Researcher: The surface this minibinder covers is a stretch of helices and loops on a HEAT repeat domain-containing protein, where aromatic side chains lie among many arginines. The binder has 91 residues.

The target sequence is MTDEEHTKPAARSFLSCATEVARLMDLGDAADVPEARRARHLAHAVREPLLERAHLPEEFFAPLLAAAVYDPDPSFCRWFVEPAVYVFGRRRVMTALLGYLRTGTDAEQAGAKRAWYCAHVPLRADRSPAYAPGGSRDPALDESRDVRDQWREALQGSVM

The binder starts as MREDELVEALARLIERGGTKEEAIRLVRRFARERGDEEMLERVEIFELVPEDSPAAILAFARVAVGSRSFRRRLKRRLRELGLDRYDEVFR

Co-folded model of the target and the binder:
Amino acid sequence: MTDEEHTKPAARSFLSCATEVARLMDLGDAADVPEARRARHLAHAVREPLLERAHLPEEFFAPLLAAAVYDPDPSFCRWFVEPAVYVFGRRRVMTALLGYLRTGTDAEQAGAKRAWYCAHVPLRADRSPAYAPGGSRDPALDESRDVRDQWREALQGSVM
Amino acid sequence: MREDELVEALARLIERGGTKEEAIRLVRRFARERGDEEMLERVEIFELVPEDSPAAILAFARVAVGSRSFRRRLKRRLRELGLDRYDEVFR
């Protein structure tokens, strides 16, 4: 046991989340990169490989969403959300972010708020198993209305 | 409004330190004129996001509009204005 007075599991960090995604991709952990820059370096390294895959194993889903939620930069957290939407589906990603908003730590709730817009990325025919044949529209967006309504309700409750 | 006009308006907005609210109005107008209900819904989501930095505004706009042409042209226009620090937003 450490001598630390933790009553909760240790908080995850963006570095630990990005490291886990890189590990799942069979990439190195960038130990030669200074620690202050390592997480962003790892996010860069996984960006294109994640987008090139039409399929990702199920064990990727939670780590991708965690990396997105812990990424402090709203301009880059989409690098983890977009592949998850393309591979696992929009509704599932939105449901996971709603879970973080409802039950997460303060950091996770802030991260979910930061990442939510990314779950609205338009589908791409060449990357999205959820893309409807015939290319007319994204049925998952129509089918996610209840989750999006619940998100709005959860945000209003947090402002009370 | 045409896509190239939206690109110019957003790039100039970022250059002058304009607000998230101004960006929302630009993209909403663009979406309304095209009758694009999905884009309008994405704009509504941006209103709910608390961050309003220039990088967040640009990331939002690329997701809301969604066109590859828009993303490439906005990135290029920002570079022309000396704002290439935002290049990574467009990867």

Modeller: Every structure discussed here is computed, and each gain, loss or lack of change is an estimate, not a measurement. Initially, binder helix 3 lies across target Tyr117 and His120, helix 4 meets target Ser75 and Arg78, and the binder's C-terminal end reaches target Arg47 and Trp79.

Researcher: Each step mutates the running best, beginning with that design. What does L48Q do in helix 3?

Modeller: It is predicted to be harmless, with no real gain. Leucine only grazes target Leu155, and the more polar glutamine brushes both that residue and Trp151. Neither engages firmly, which may explain the tie. The starting design stays.

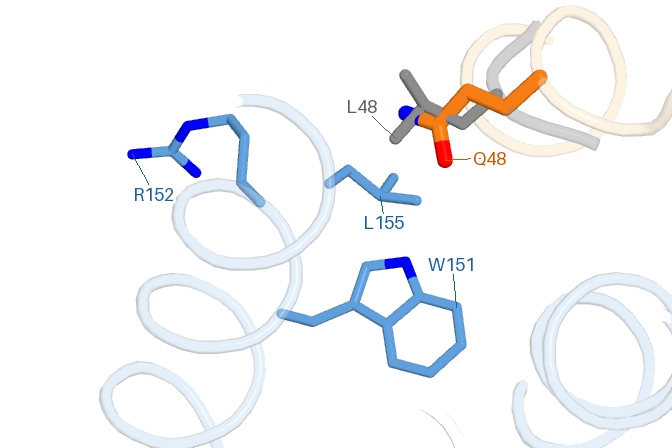
L48Q near target Trp151, Arg152 and Leu155, with the old side chain gray, the new one orange and target residues blue. The close-ups each come from a single predicted structure, whose polar contacts are dashed; the text follows the consensus of the predictions, so the two can differ.

Researcher: And R91H, at the binder's C-terminus?

Modeller: That is predicted to be harmful, so arginine stays. Histidine keeps the backbone hydrogen bonds to target Arg47 and Arg78 and still rests against Trp79. The salt bridge to target Glu48 disappears, though that alone need not be the cause.

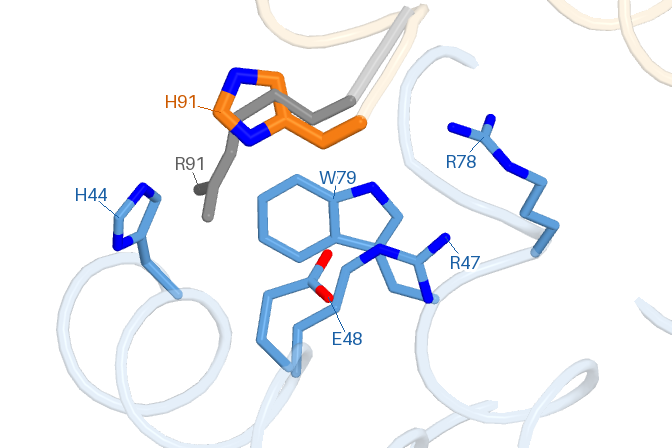
R91H beside target Arg47, Glu48, Arg78 and Trp79.

Researcher: What about I45A in helix 3?

Modeller: This mutation is predicted to be helpful and enters the running best. Isoleucine touches target Trp116, Tyr117 and His120, while alanine touches only Tyr117. Elsewhere, binder Ala55 gains a backbone hydrogen bond to target Ser75, and binder Arg62 is no longer near the like charge of target Arg47. A smaller side chain may let the binder settle better against these rings.

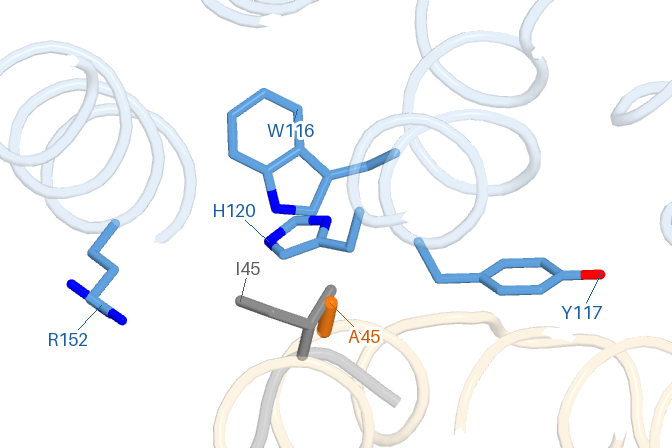
I45A among target Trp116, Tyr117 and His120.

Researcher: How does A45I/R62V, in helices 3 and 4, compare?

Modeller: The pair is predicted to be harmful and is dropped. Isoleucine again reaches target His120, and valine touches target Arg78 without arginine's charge repulsion. However, the bond between binder Ala55 and target Ser75 goes, as does a salt bridge from binder Glu44 to target Arg152. Restoring isoleucine plausibly contributes, but valine's own effect is unknown.

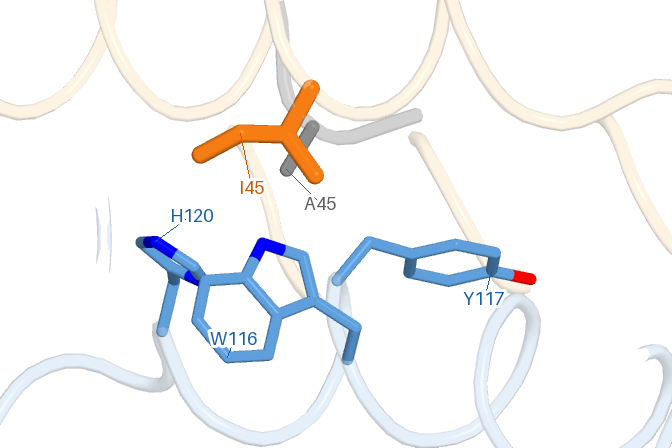
A45I beside target Trp116, Tyr117 and His120.

Researcher: What happens with R91Q?

Modeller: It is predicted to be harmless, leaving the running best unchanged. Like arginine, glutamine makes backbone hydrogen bonds to target Arg47 and Arg78 and lies against Trp79. These contacts apparently need no positive side chain.

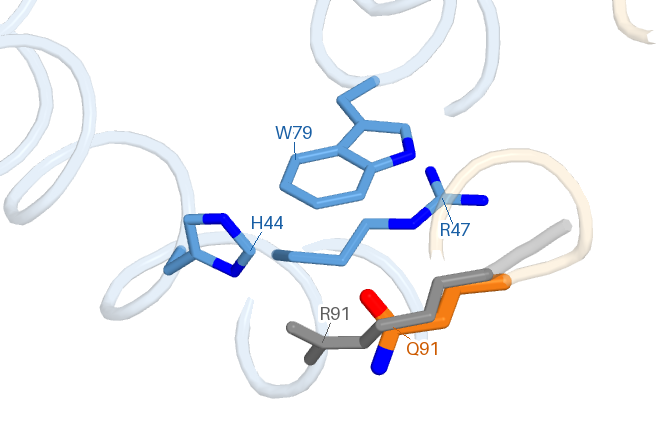
R91Q near target His44, Arg47 and Trp79.

Researcher: And A59L in helix 4?

Modeller: This step is predicted to be very harmful, so alanine remains. Alanine sits against target Ser75, whereas leucine meets Arg78 and Cys118. Binder Ala55 loses its bond to target Ser75, and binder Val63 loses touch with target Val121. Leucine's branched shape may shift the helix, and new backbone bonds to target Tyr117 do not appear to compensate.

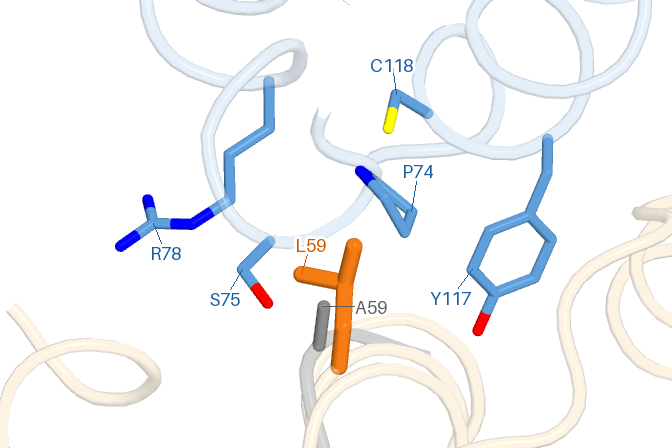
A59L among target Ser75, Arg78, Tyr117 and Cys118.

Researcher: What does V89M do in helix 6?

Modeller: It too is predicted to be very harmful, and valine stays. Methionine preserves valine's backbone hydrogen bond to target Arg78 and also reaches Ser75. Meanwhile, binder Ala55 and Ala59 both lose that serine, and binder Arg91 leaves target Trp79. The longer side chain may be displacing helix 4 from the target loop.

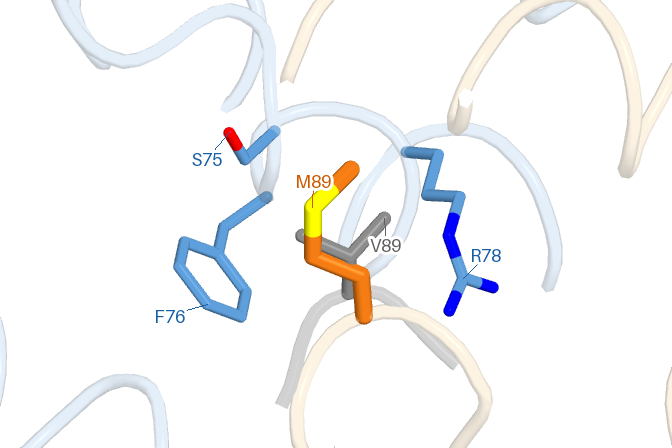
V89M beside target Ser75, Phe76 and Arg78.

Researcher: How about V63T in helix 4?

Modeller: Threonine is predicted to be harmful and is not kept. Valine nestles against target Arg78, Tyr117 and Val121, but threonine retains only Tyr117. The two are similar in size, so trading a methyl for a hydroxyl probably suits this patch poorly.

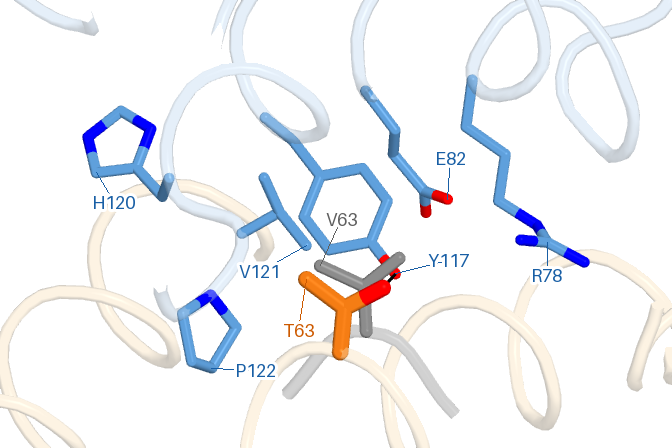
V63T among target Arg78, Tyr117 and Val121.

Researcher: What comes of A59M/R91L?

Modeller: Together they are predicted to be harmless, though neither is adopted. Methionine trades alanine's contact with target Ser75 for Pro74, Tyr117 and Cys118. The terminal leucine keeps target Trp79 and the backbone bond to Arg78, losing the one to Arg47. Size alone therefore seems not to explain A59L. Flexible methionine may fit where leucine cannot, although the accompanying mutation could mask a cost.

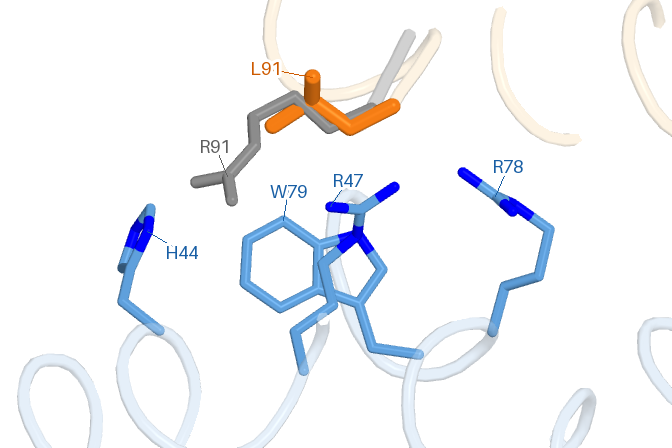
R91L near target Arg47, Arg78 and Trp79.

Researcher: And E38D/L48Q, both in helix 3?

Modeller: This combination is predicted to be helpful and joins I45A in the running best. Aspartate keeps glutamate's contacts with target Arg137, Leu141 and the Asp138 backbone, adding a salt bridge to Arg137. Glutamine lies against target Leu155, as leucine does, while its amide adds a hydrogen bond to Trp151. Either polar contact could matter, and this step cannot separate them.

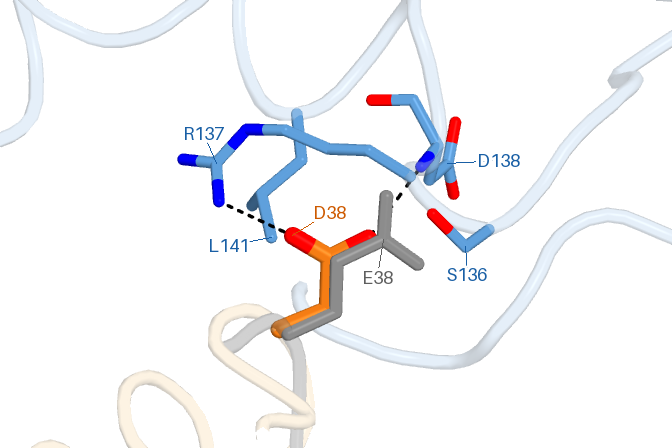
E38D beside target Arg137, Asp138 and Leu141.

Researcher: What about R42K/A55L, in helices 3 and 4?

Modeller: That pairing is predicted to be harmful and is set aside. Lysine keeps arginine's hydrogen bond to the backbone of target His120 but loses Pro122. Leucine, like alanine, touches target Ser75. Binder Ala45 and Glu88 also part from target His120 and His44, respectively. The cost could come from losing arginine's broad tip, from leucine's bulk, or both.

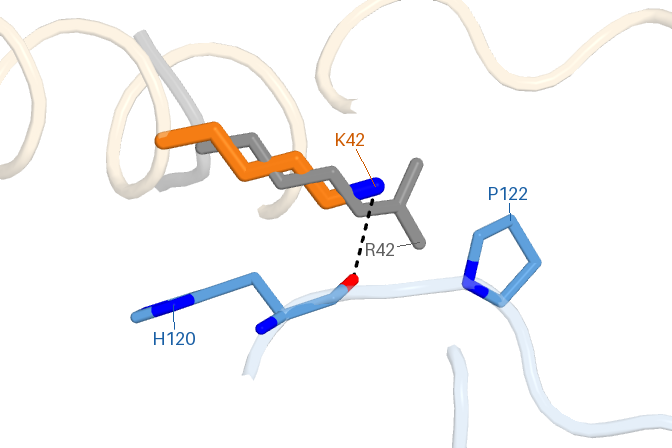
R42K beside target His120 and Pro122.

Researcher: How does A56R fare in helix 4?

Modeller: It is predicted to be neutral, so alanine stays. Arginine retains target Pro74 and adds Tyr117, but brings positive charge near target Arg114, which loses its contacts with binder Val49 and Glu51. The gains and losses may cancel.

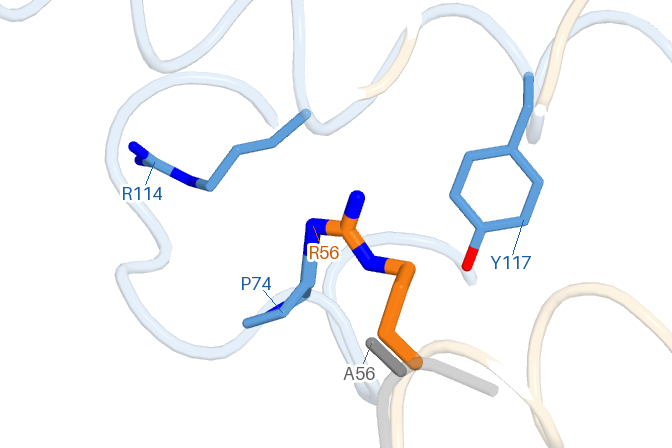
A56R among target Pro74, Arg114 and Tyr117.

Researcher: What if D38E restores the binder's original glutamate?

Modeller: The reversal is predicted to be harmless, and the running best keeps aspartate. The salt bridge to target Arg137 goes, while packing against Leu141 and the bond to the Asp138 backbone persist. This hints that binder Gln48 matters more in the earlier pair, even though L48Q makes no difference in the starting design.

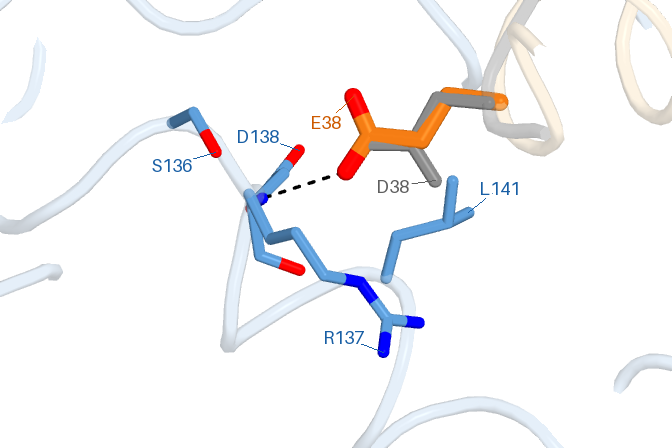
D38E near target Arg137, Asp138 and Leu141.

Researcher: And D38H at the same position?

Modeller: Histidine is also predicted to be harmless, without displacing aspartate. It gives up the salt bridge to target Arg137, keeps the bond to the Asp138 backbone and adds one to Asp142. Negative charge seems optional here.

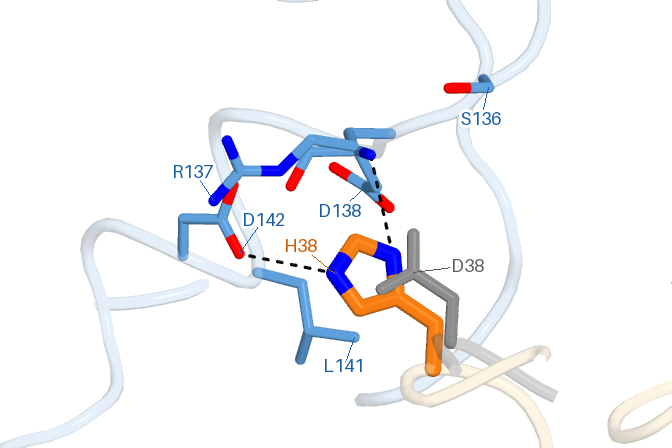
D38H near target Arg137, Asp138, Leu141 and Asp142.

Researcher: What does A55S do in helix 4?

Modeller: Serine is predicted to be helpful and is carried forward. Where alanine simply touches target Ser75, serine hydrogen-bonds to it through both backbone and side chain. Binder Ala56 gains a backbone bond there too, and binder Arg68 forms a salt bridge with target Asp126, although binder Glu51 loses one with target Arg114. A small hydroxyl-bearing residue plausibly secures the helix against this polar loop.

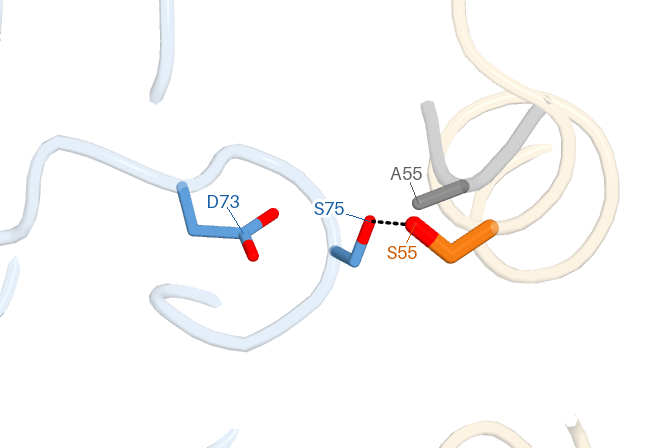
A55S beside target Asp73 and Ser75.

Researcher: How about E41D/R91D, in helix 3 and at the C-terminus?

Modeller: The two are predicted to be harmless together, and the running best stands. The shorter acid at binder position 41 keeps the salt bridge to target Arg148 but loses Arg152. The terminal aspartate loses arginine's hydrogen bond to target His44 yet holds the backbone bonds to Arg47 and Arg78, which may be why reversing the charge is tolerated.

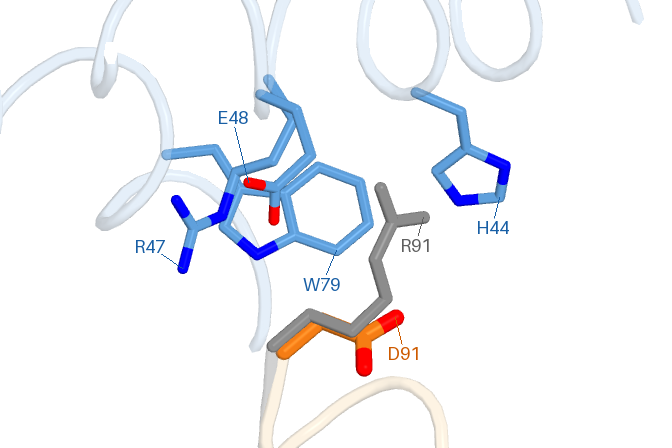
R91D near target His44, Arg47, Glu48 and Trp79.

Researcher: And P50Y/E88N, in the loop after helix 3 and in helix 6?

Modeller: This step is predicted to be very harmful and is discarded. Proline skims target Arg114, while tyrosine finds no lasting partner. Asparagine keeps glutamate's contact with target Phe76 but loses His44. Binder Arg42 also loses its bond to target His120, and binder Ser55 its backbone bond to target Ser75. Removing a rigid proline may loosen the loop, but neither mutation can be singled out.

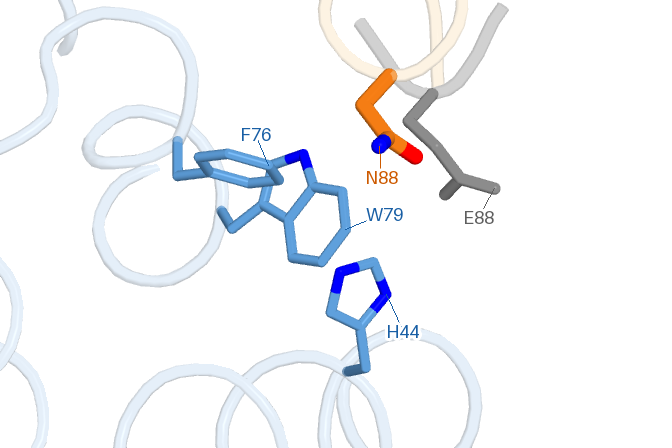
E88N beside target His44, Phe76 and Trp79.

Researcher: Which design is best overall?

Modeller: The one carrying E38D/I45A/L48Q/A55S, predicted to be far better than the start, with a confidently modelled interface.

Its sequence is MREDELVEALARLIERGGTKEEAIRLVRRFARERGDEDMLERVEAFEQVPEDSPSAILAFARVAVGSRSFRRRLKRRLRELGLDRYDEVFR

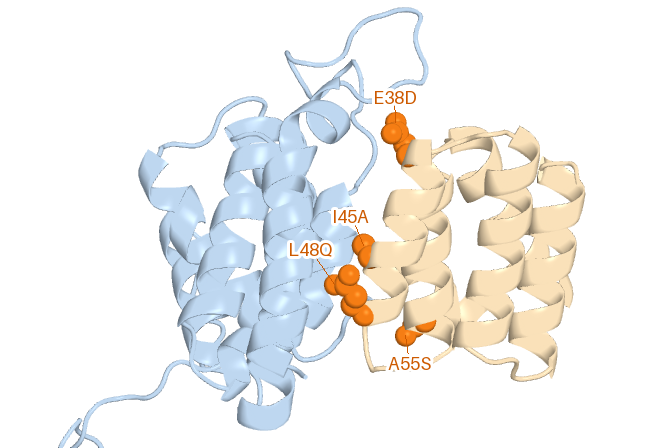
The final complex, with the target pale blue, the binder pale orange and side chains that differ from the start as orange spheres.

Researcher: What does this target want from a binder?

Modeller: The predictions favor a close fit around target Ser75 and Tyr117. On the binder, that means a small alanine at 45, a hydrogen-bonding serine at 55 and a nonpolar valine at 63, with Ala59 and Val89 retained. Alongside Ala45, they appear to favor binder Gln48 bonding to target Trp151.

In the final model, binder Glu41 and Glu44 offer negative charge to target Arg152, with Glu41 also reaching Arg148, while binder Arg42 holds target His120 and Asp138. Binder positions 38 and 91 accept several side chains, probably because their hydrogen bonds involve backbone atoms and survive substitution, though histidine at 91 is disfavored.

The predictions also argue against binder isoleucine at 45, threonine at 63, and especially leucine at 59 or methionine at 89. R42K/A55L and P50Y/E88N are disfavored as pairs. Extra contacts at the mutated residue are an unreliable guide, so check what each mutation does to the rest of the interface.